Student: A tryptophan ends the glycine-rich tail of our target, a CapF C-terminal domain-containing protein from a Deltaproteobacteria bacterium.

The target is: MRGVSVRPVQTFTDPRGVLEKLHPEPVLGEVYLVRVAPGASRGHHLHRRMGEWFTAISGRGVLGLFAPETGELEHLPLHGARVYVPPGVAHALFAEVGDAPWVVLACAEGGHDPEDVERVVVPGPGGEGW

The starting minibinder is: QVTRDEQYESLKSILSKLKSKKKMEKVYKTYAKFLIKMIKKAKTPEEKKALKKLAKMMKKLYKKAMKKK

Co-folded model of the target and the binder:
Amino acid sequence: MRGVSVRPVQTFTDPRGVLEKLHPEPVLGEVYLVRVAPGASRGHHLHRRMGEWFTAISGRGVLGLFAPETGELEHLPLHGARVYVPPGVAHALFAEVGDAPWVVLACAEGGHDPEDVERVVVPGPGGEGW
Amino acid sequence: QVTRDEQYESLKSILSKLKSKKKMEKVYKTYAKFLIKMIKKAKTPEEKKALKKLAKMMKKLYKKAMKKK
């Protein structure tokens, strides 16, 4: 999908544990976690002027991406990946059915602006519970 | 959870902004494919009936939008 970037999360492992570089760029705006209940979805919007990076922390799910200008739809797991969602691409987080929430880190390119947000429903990957 | 009304209003909003019949068709088909999957997985006759009604409403909305372009 145009403007979407998928990059690996760099990890460093030794006997002391693991370091994961989830956002190896300067922080430009808001940073937050989204905890999505099993079988649920959250988001279903686009930003007109702001992009965001998403990466998975724990649990299982997919990032849904929908371009209303073209009708393109993609569903991306965030396994070991960080995904940039540009302005104008609608997105939603779809948690897999199970016993644990899907937790996703979001790093925005700016602060929250409710006038920059447009409600857009992102079709889910399987139609189950979403 | 996304409601049936929210799905309808989202499609309506998108179609009102698009200028290309080709892009309008692509968006409609994307929503329609998802709706077909939801109908197949509906757990009750009442849910299935409501989703089929939504499908008819979306098709009517699409046809109306196509006439204006």

How are replacements judged?

Tutor: Every structure and binding effect here is computed, and none is measured. Each variant is compared with the working design, the best so far. Replaced residues are the binder's, and the partners they touch are the target's.

Student: K26 rests against G71, and F34 against P123, G124 and G127. What do K26V and F34H do?

Tutor: The variant ranks about level, so neither is kept. V26 still meets G71, while H34 adds W130 and hydrogen bonds to the G124 and E128 backbones. Those bonds may only repay the cost of burying a polar ring.

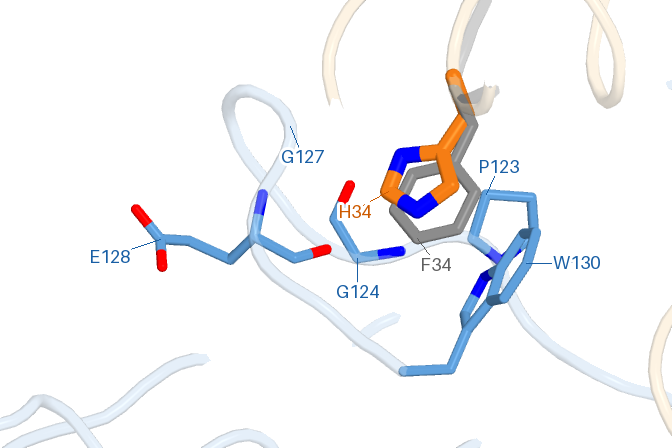
F34H near P123, G124, G127, E128 and W130, with the old side chain gray, the new orange and target residues blue. Throughout, dashed lines are the polar contacts of just the one model drawn; some don't hold up in repeat predictions, and the text doesn't count them.

Student: Q7 grazes V121, and S13 grazes E118. What about Q7I and S13R?

Tutor: They are expected to help, and both enter the working design. I7 remains marginal, but R13 hydrogen bonds to the R119 backbone. Arginine's reach is a plausible reason, though neither replacement is isolated.

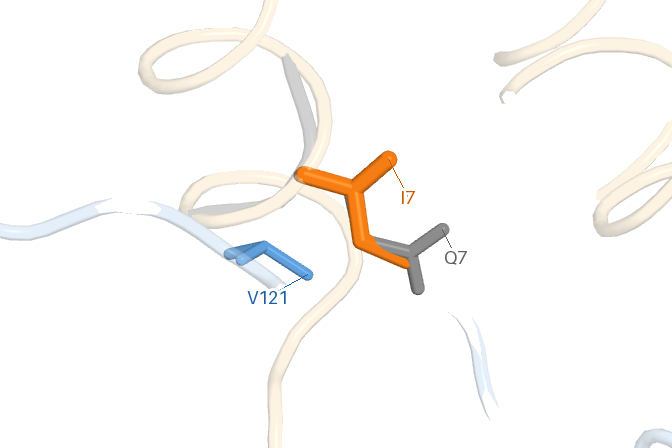
Q7I beside target V121.

Student: Q1 bonds to the G39 backbone, K26 meets G71, and K41 bonds to the G126 backbone. And Q1L, K26Y and K41Q?

Tutor: That ranks worse. L1 trades its bond for contact with A40 and W130, Y26 only skims T70 and G71, and Q41 keeps its bond. The new packing may not cover the losses.

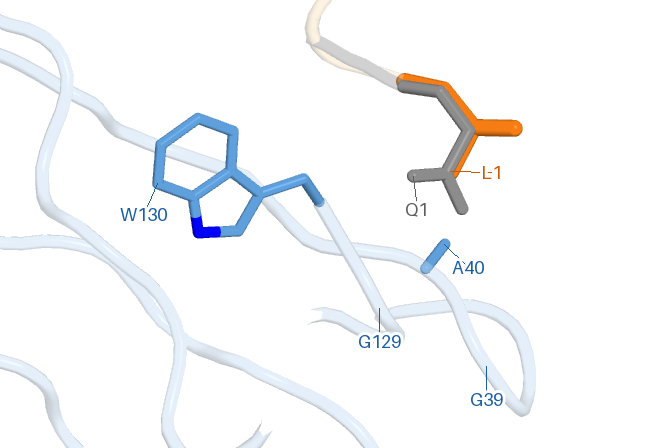
Q1L near target G39, A40 and W130.

Student: S10 touches V121 and bonds to its backbone. Suppose S10Y comes with K26S, beside G71?

Tutor: The pair ranks far worse. S26 bonds to the T70 backbone, but Y10 lies against V120 and V121 without serine's bond, and binder I14 loses F66. The ring probably crowds a close approach.

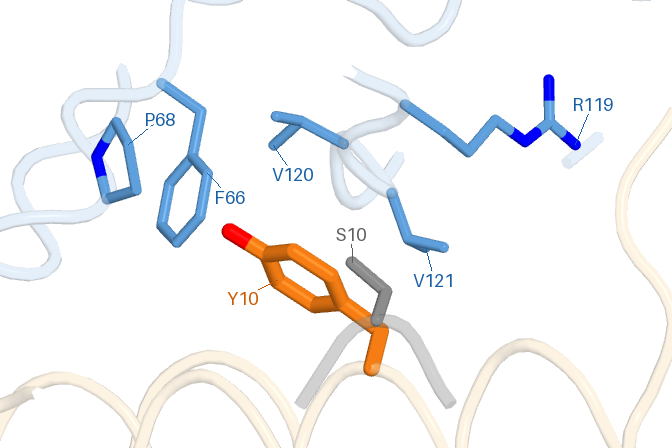
S10Y near target F66, V120 and V121.

Student: L18 contacts E69, K23 brushes it, and V27 sits against F66. How do L18I, K23E and V27I fare?

Tutor: They are expected to hurt. The E69 contacts persist, but I27 only grazes F66 and its neighbors. Looser packing could be responsible, as could placing glutamate near acidic E69.

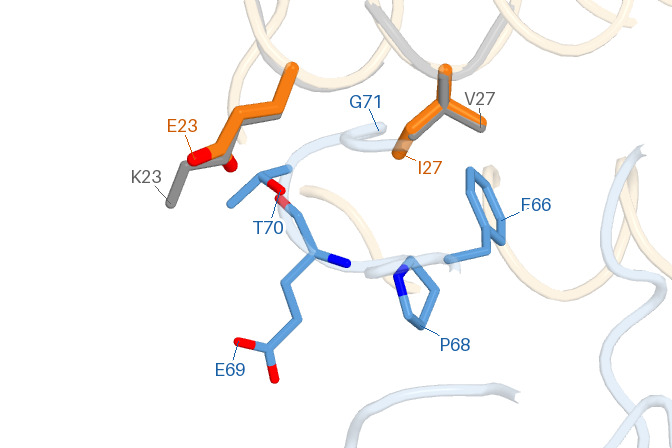
V27I and K23E near target F66, P68 and E69.

Student: Back at the V121 and G71 contacts, what of S10N with K26L?

Tutor: This ranks worse, although N10 bonds to both the R119 and V121 backbones. L26 scarcely reaches the target, binder I14 loses F66, and binder K41 loses its G126 bond. Even a modestly larger residue at 10 may shift the fit.

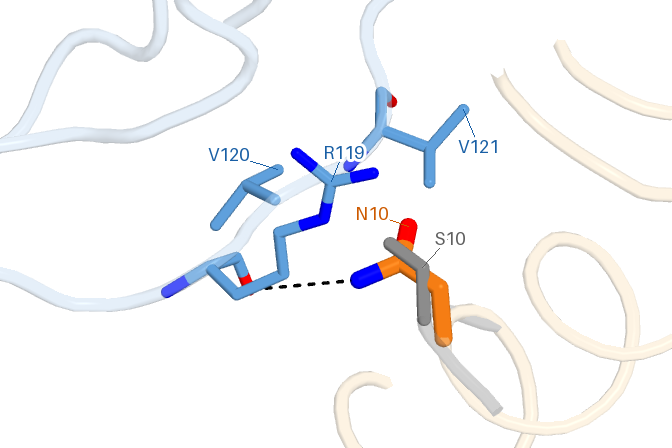
S10N beside target R119, V120 and V121.

Student: T30 touches F66 and L73 and bonds to the backbone of G71, K26's partner. What happens with K26A and T30H?

Tutor: The variant ranks better and becomes the working design. A26 hardly meets G71, while H30 keeps the bond and spans L73 and P123. Elsewhere, binder Q1 gains a backbone bond to R119, binder R4 meets W130, and binder K23 meets T70. Histidine may suit this spot by combining a flat face with a polar edge.

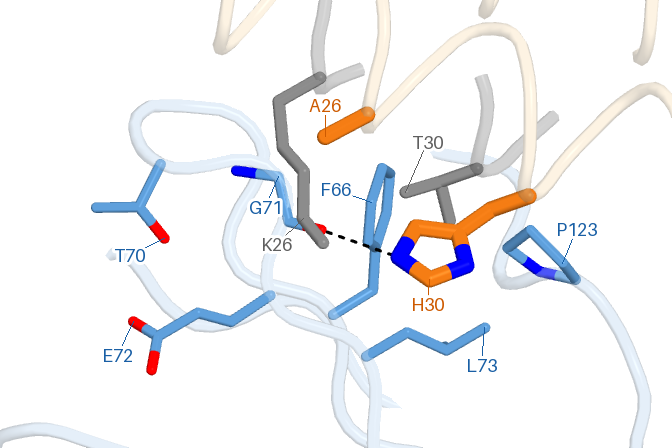
T30H and K26A near target G71, L73 and P123.

Student: V2 contacts H44 and V121, F34 contacts P123 and G124, and M38 contacts G127. All now touch W130 too. What about V2I, F34Y and M38Y?

Tutor: Together they are expected to hurt. All three positions lose W130, and Y38 has no stable partner. The larger side chains may displace the target's tail.

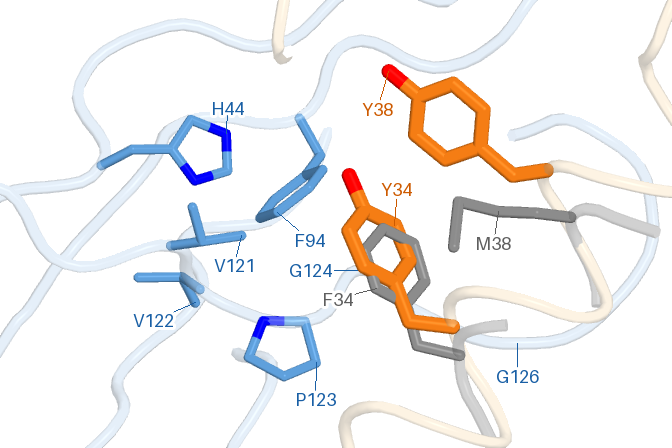
F34Y and M38Y near target P123, G124 and G126.

Student: H30 bonds to G71, and F34 lies along P123, G124 and W130. How does H30L with F34Y compare?

Tutor: It ranks worse. L30 gains F66 and Y34 adds L73 and H75, but the G71 bond disappears, and binder V2 and R4 lose their packing against W130. Broader contact apparently cannot compensate.

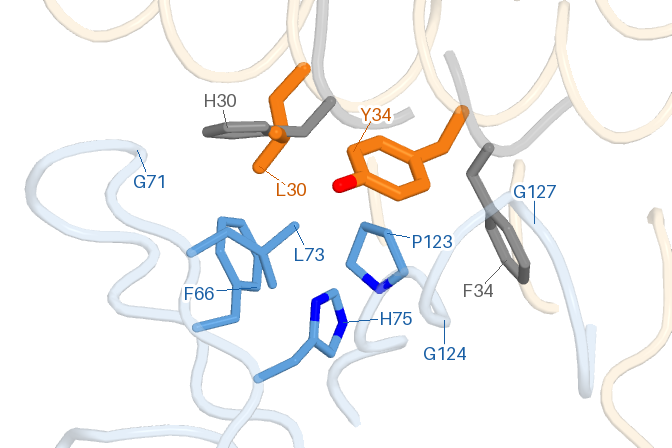
F34Y and H30L near target G71, L73, H75 and P123.

Student: K17 forms a salt bridge with E118, and A26 skims G71. And K17R with A26K?

Tutor: The ranking is essentially unchanged, and the working design stays. R17 keeps the bridge, and K26 regains G71. This hints that histidine mattered more than alanine in the earlier gain.

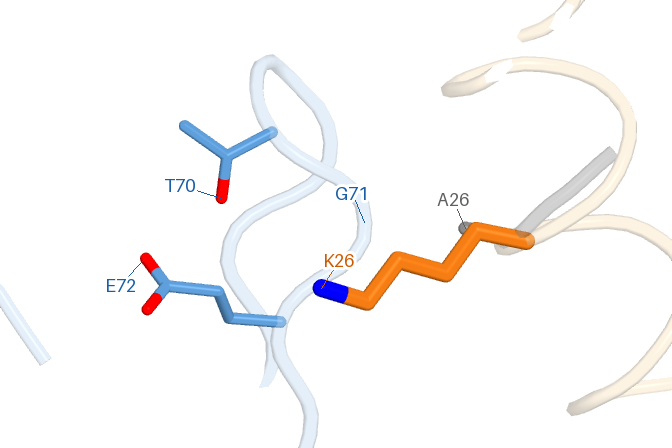
A26K beside target T70, G71 and E72.

Student: S10, R13 and K37 bond to the backbones of V121, R119 and P125, respectively. What follows from S10L, R13Q and K37H?

Tutor: They are expected to hurt greatly, and the binder cannot be placed reliably. Leucine cannot make serine's side-chain bond, and the other two shorten their reach, but no contacts are available to confirm a cause.

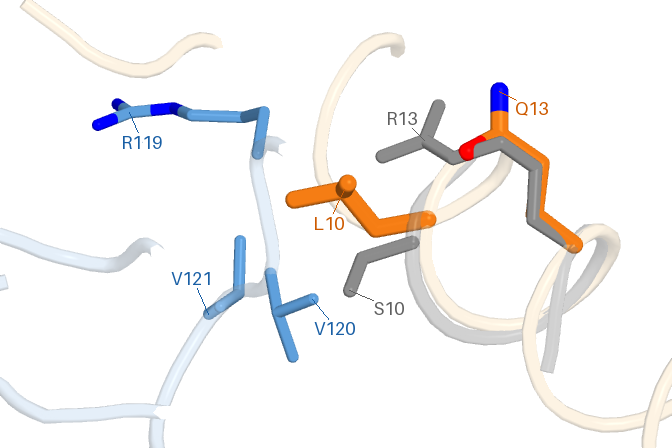
S10L and R13Q laid onto the earlier pose, near target R119, V120 and V121.

Student: I14 sits against F66 and P68, while R13 and K37 hold those backbone bonds. What about R13K, I14K and K37S?

Tutor: The variant ranks far worse, with no dependable placement. Putting a charge against a hydrophobic patch is one likely cost, though the other replacements may contribute.

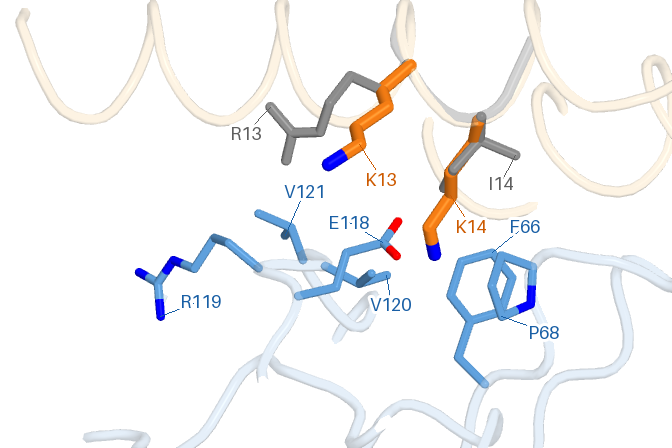
I14K and R13K laid onto the earlier pose, near target F66, P68 and R119.

Student: Y31 touches F66, V121 and P123 and bonds to the V121 backbone. K37 engages P125 and G126. How do Y31I and K37T do?

Tutor: They rank far worse. I31 merely brushes P123, T37 brushes G126 and G127, and both bonds vanish. These shorter side chains probably cannot span the gap.

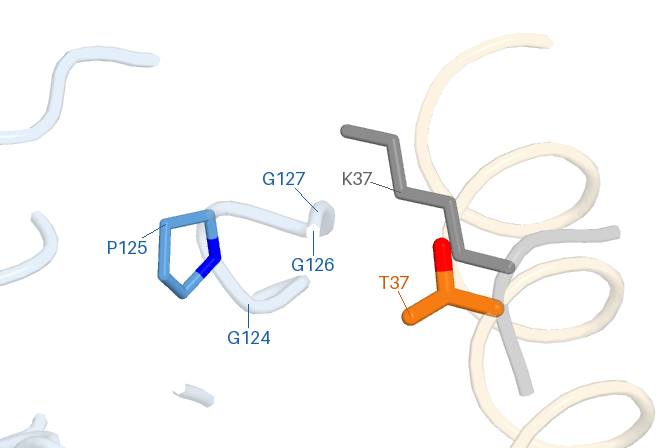
K37T beside target P125, G126 and G127.

Student: H30 engages G71, L73 and P123, and K41 now touches G127. What of H30M and K41V?

Tutor: These are expected to hurt substantially. M30 retains only L73, V41 meets E128, and the contacts that binder Q1, R4 and K23 gained alongside histidine are lost. As with leucine, the missing G71 bond may matter.

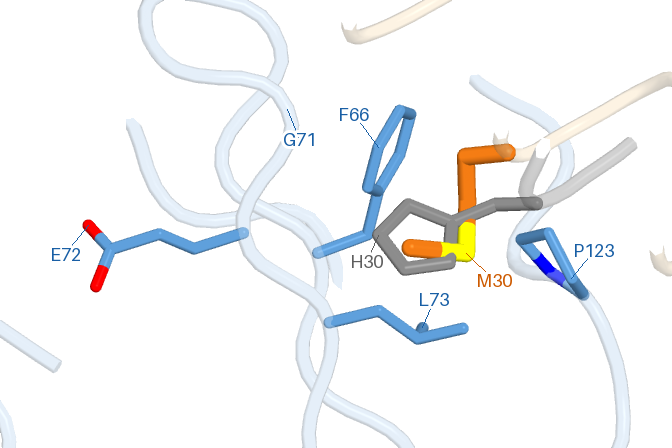
H30M near target G71, L73 and P123.

Student: Q1 touches A40 and W130 and makes a backbone bond to R119, while I7 skims V121 and W130. And Q1R with I7L?

Tutor: That ranks worse. R1 touches W130 and bonds to its backbone, and L7 settles against V121. Position 1 gives up A40 and R119, but the contacts offer no clear explanation.

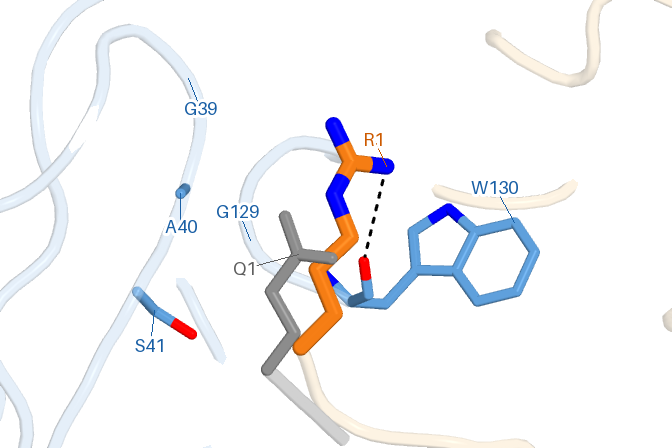
Q1R near target A40, S41 and W130.

Student: Q1 has those same partners, M24 has no steady one, and F34 meets P123, G124 and W130. What do Q1S, M24I and F34W do?

Tutor: They are expected to help, and all join the working design. S1 bonds to the S41 backbone and touches W130, while I24 still lacks a partner. W34 keeps phenylalanine's contacts, adding V121 and a bond to the G126 backbone. Its broad ring and NH plausibly suit this glycine-rich loop, though the credit cannot be divided.

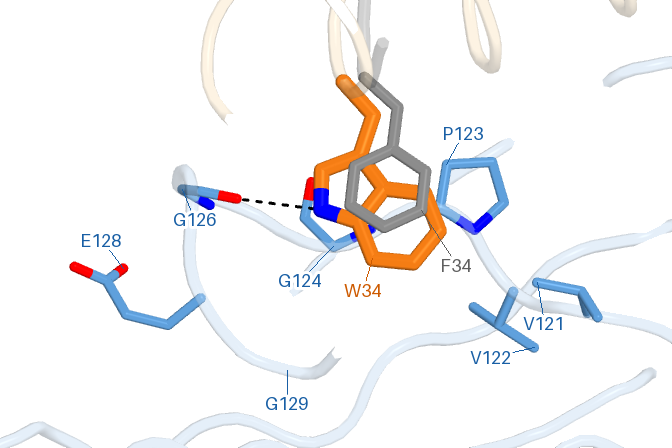
F34W near target V121, P123, G124 and G126.

Student: S10 and Y31 both bond to the V121 backbone, and L18 touches E69. What about S10W, L18K and Y31F?

Tutor: The variant ranks far worse, and its position on the target is uncertain. Both hydroxyls that bonded to V121 are gone, and tryptophan probably overfills position 10.

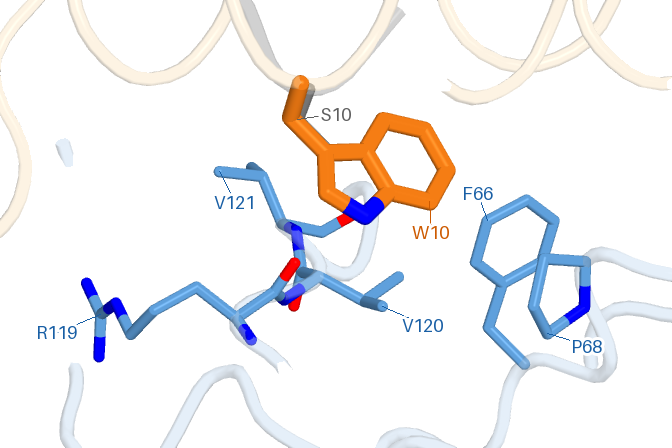
S10W laid onto the earlier pose, near target F66, R119 and V121.

Student: Which design comes out best overall?

Tutor: The one carrying Q1S, Q7I, S13R, M24I, K26A, T30H and F34W. It ranks far better than the start, with a confidently predicted interface.

Its sequence is: SVTRDEIYESLKRILSKLKSKKKIEAVYKHYAKWLIKMIKKAKTPEEKKALKKLAKMMKKLYKKAMKKK

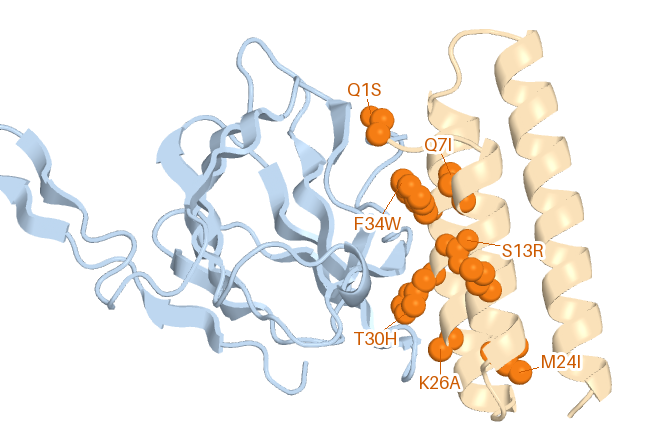
The final complex, with the target pale blue, the binder pale orange and side chains that differ from the start as orange spheres.

Student: So what does this target want from a binder?

Tutor: The predictions favor hydrogen bonds to exposed target backbone, surrounded by hydrophobic packing, although grouped replacements leave individual roles inferred. On the binder, that means small S10 and aromatic Y31 bonding to V121, long R13 and K37 reaching R119 and P125, and H30 bonding to G71. Hydrophobic I14 and V27 cover target F66, while V2, W34 and M38 gather around target W130. Binder E6 and K17 supply salt bridges to R119 and E118.

The predictions disfavor variants that enlarge position 10, put a charge at 14, remove the hydrogen-bonding group at 30 or 31, shorten 37, or loosen the packing around the target's W130.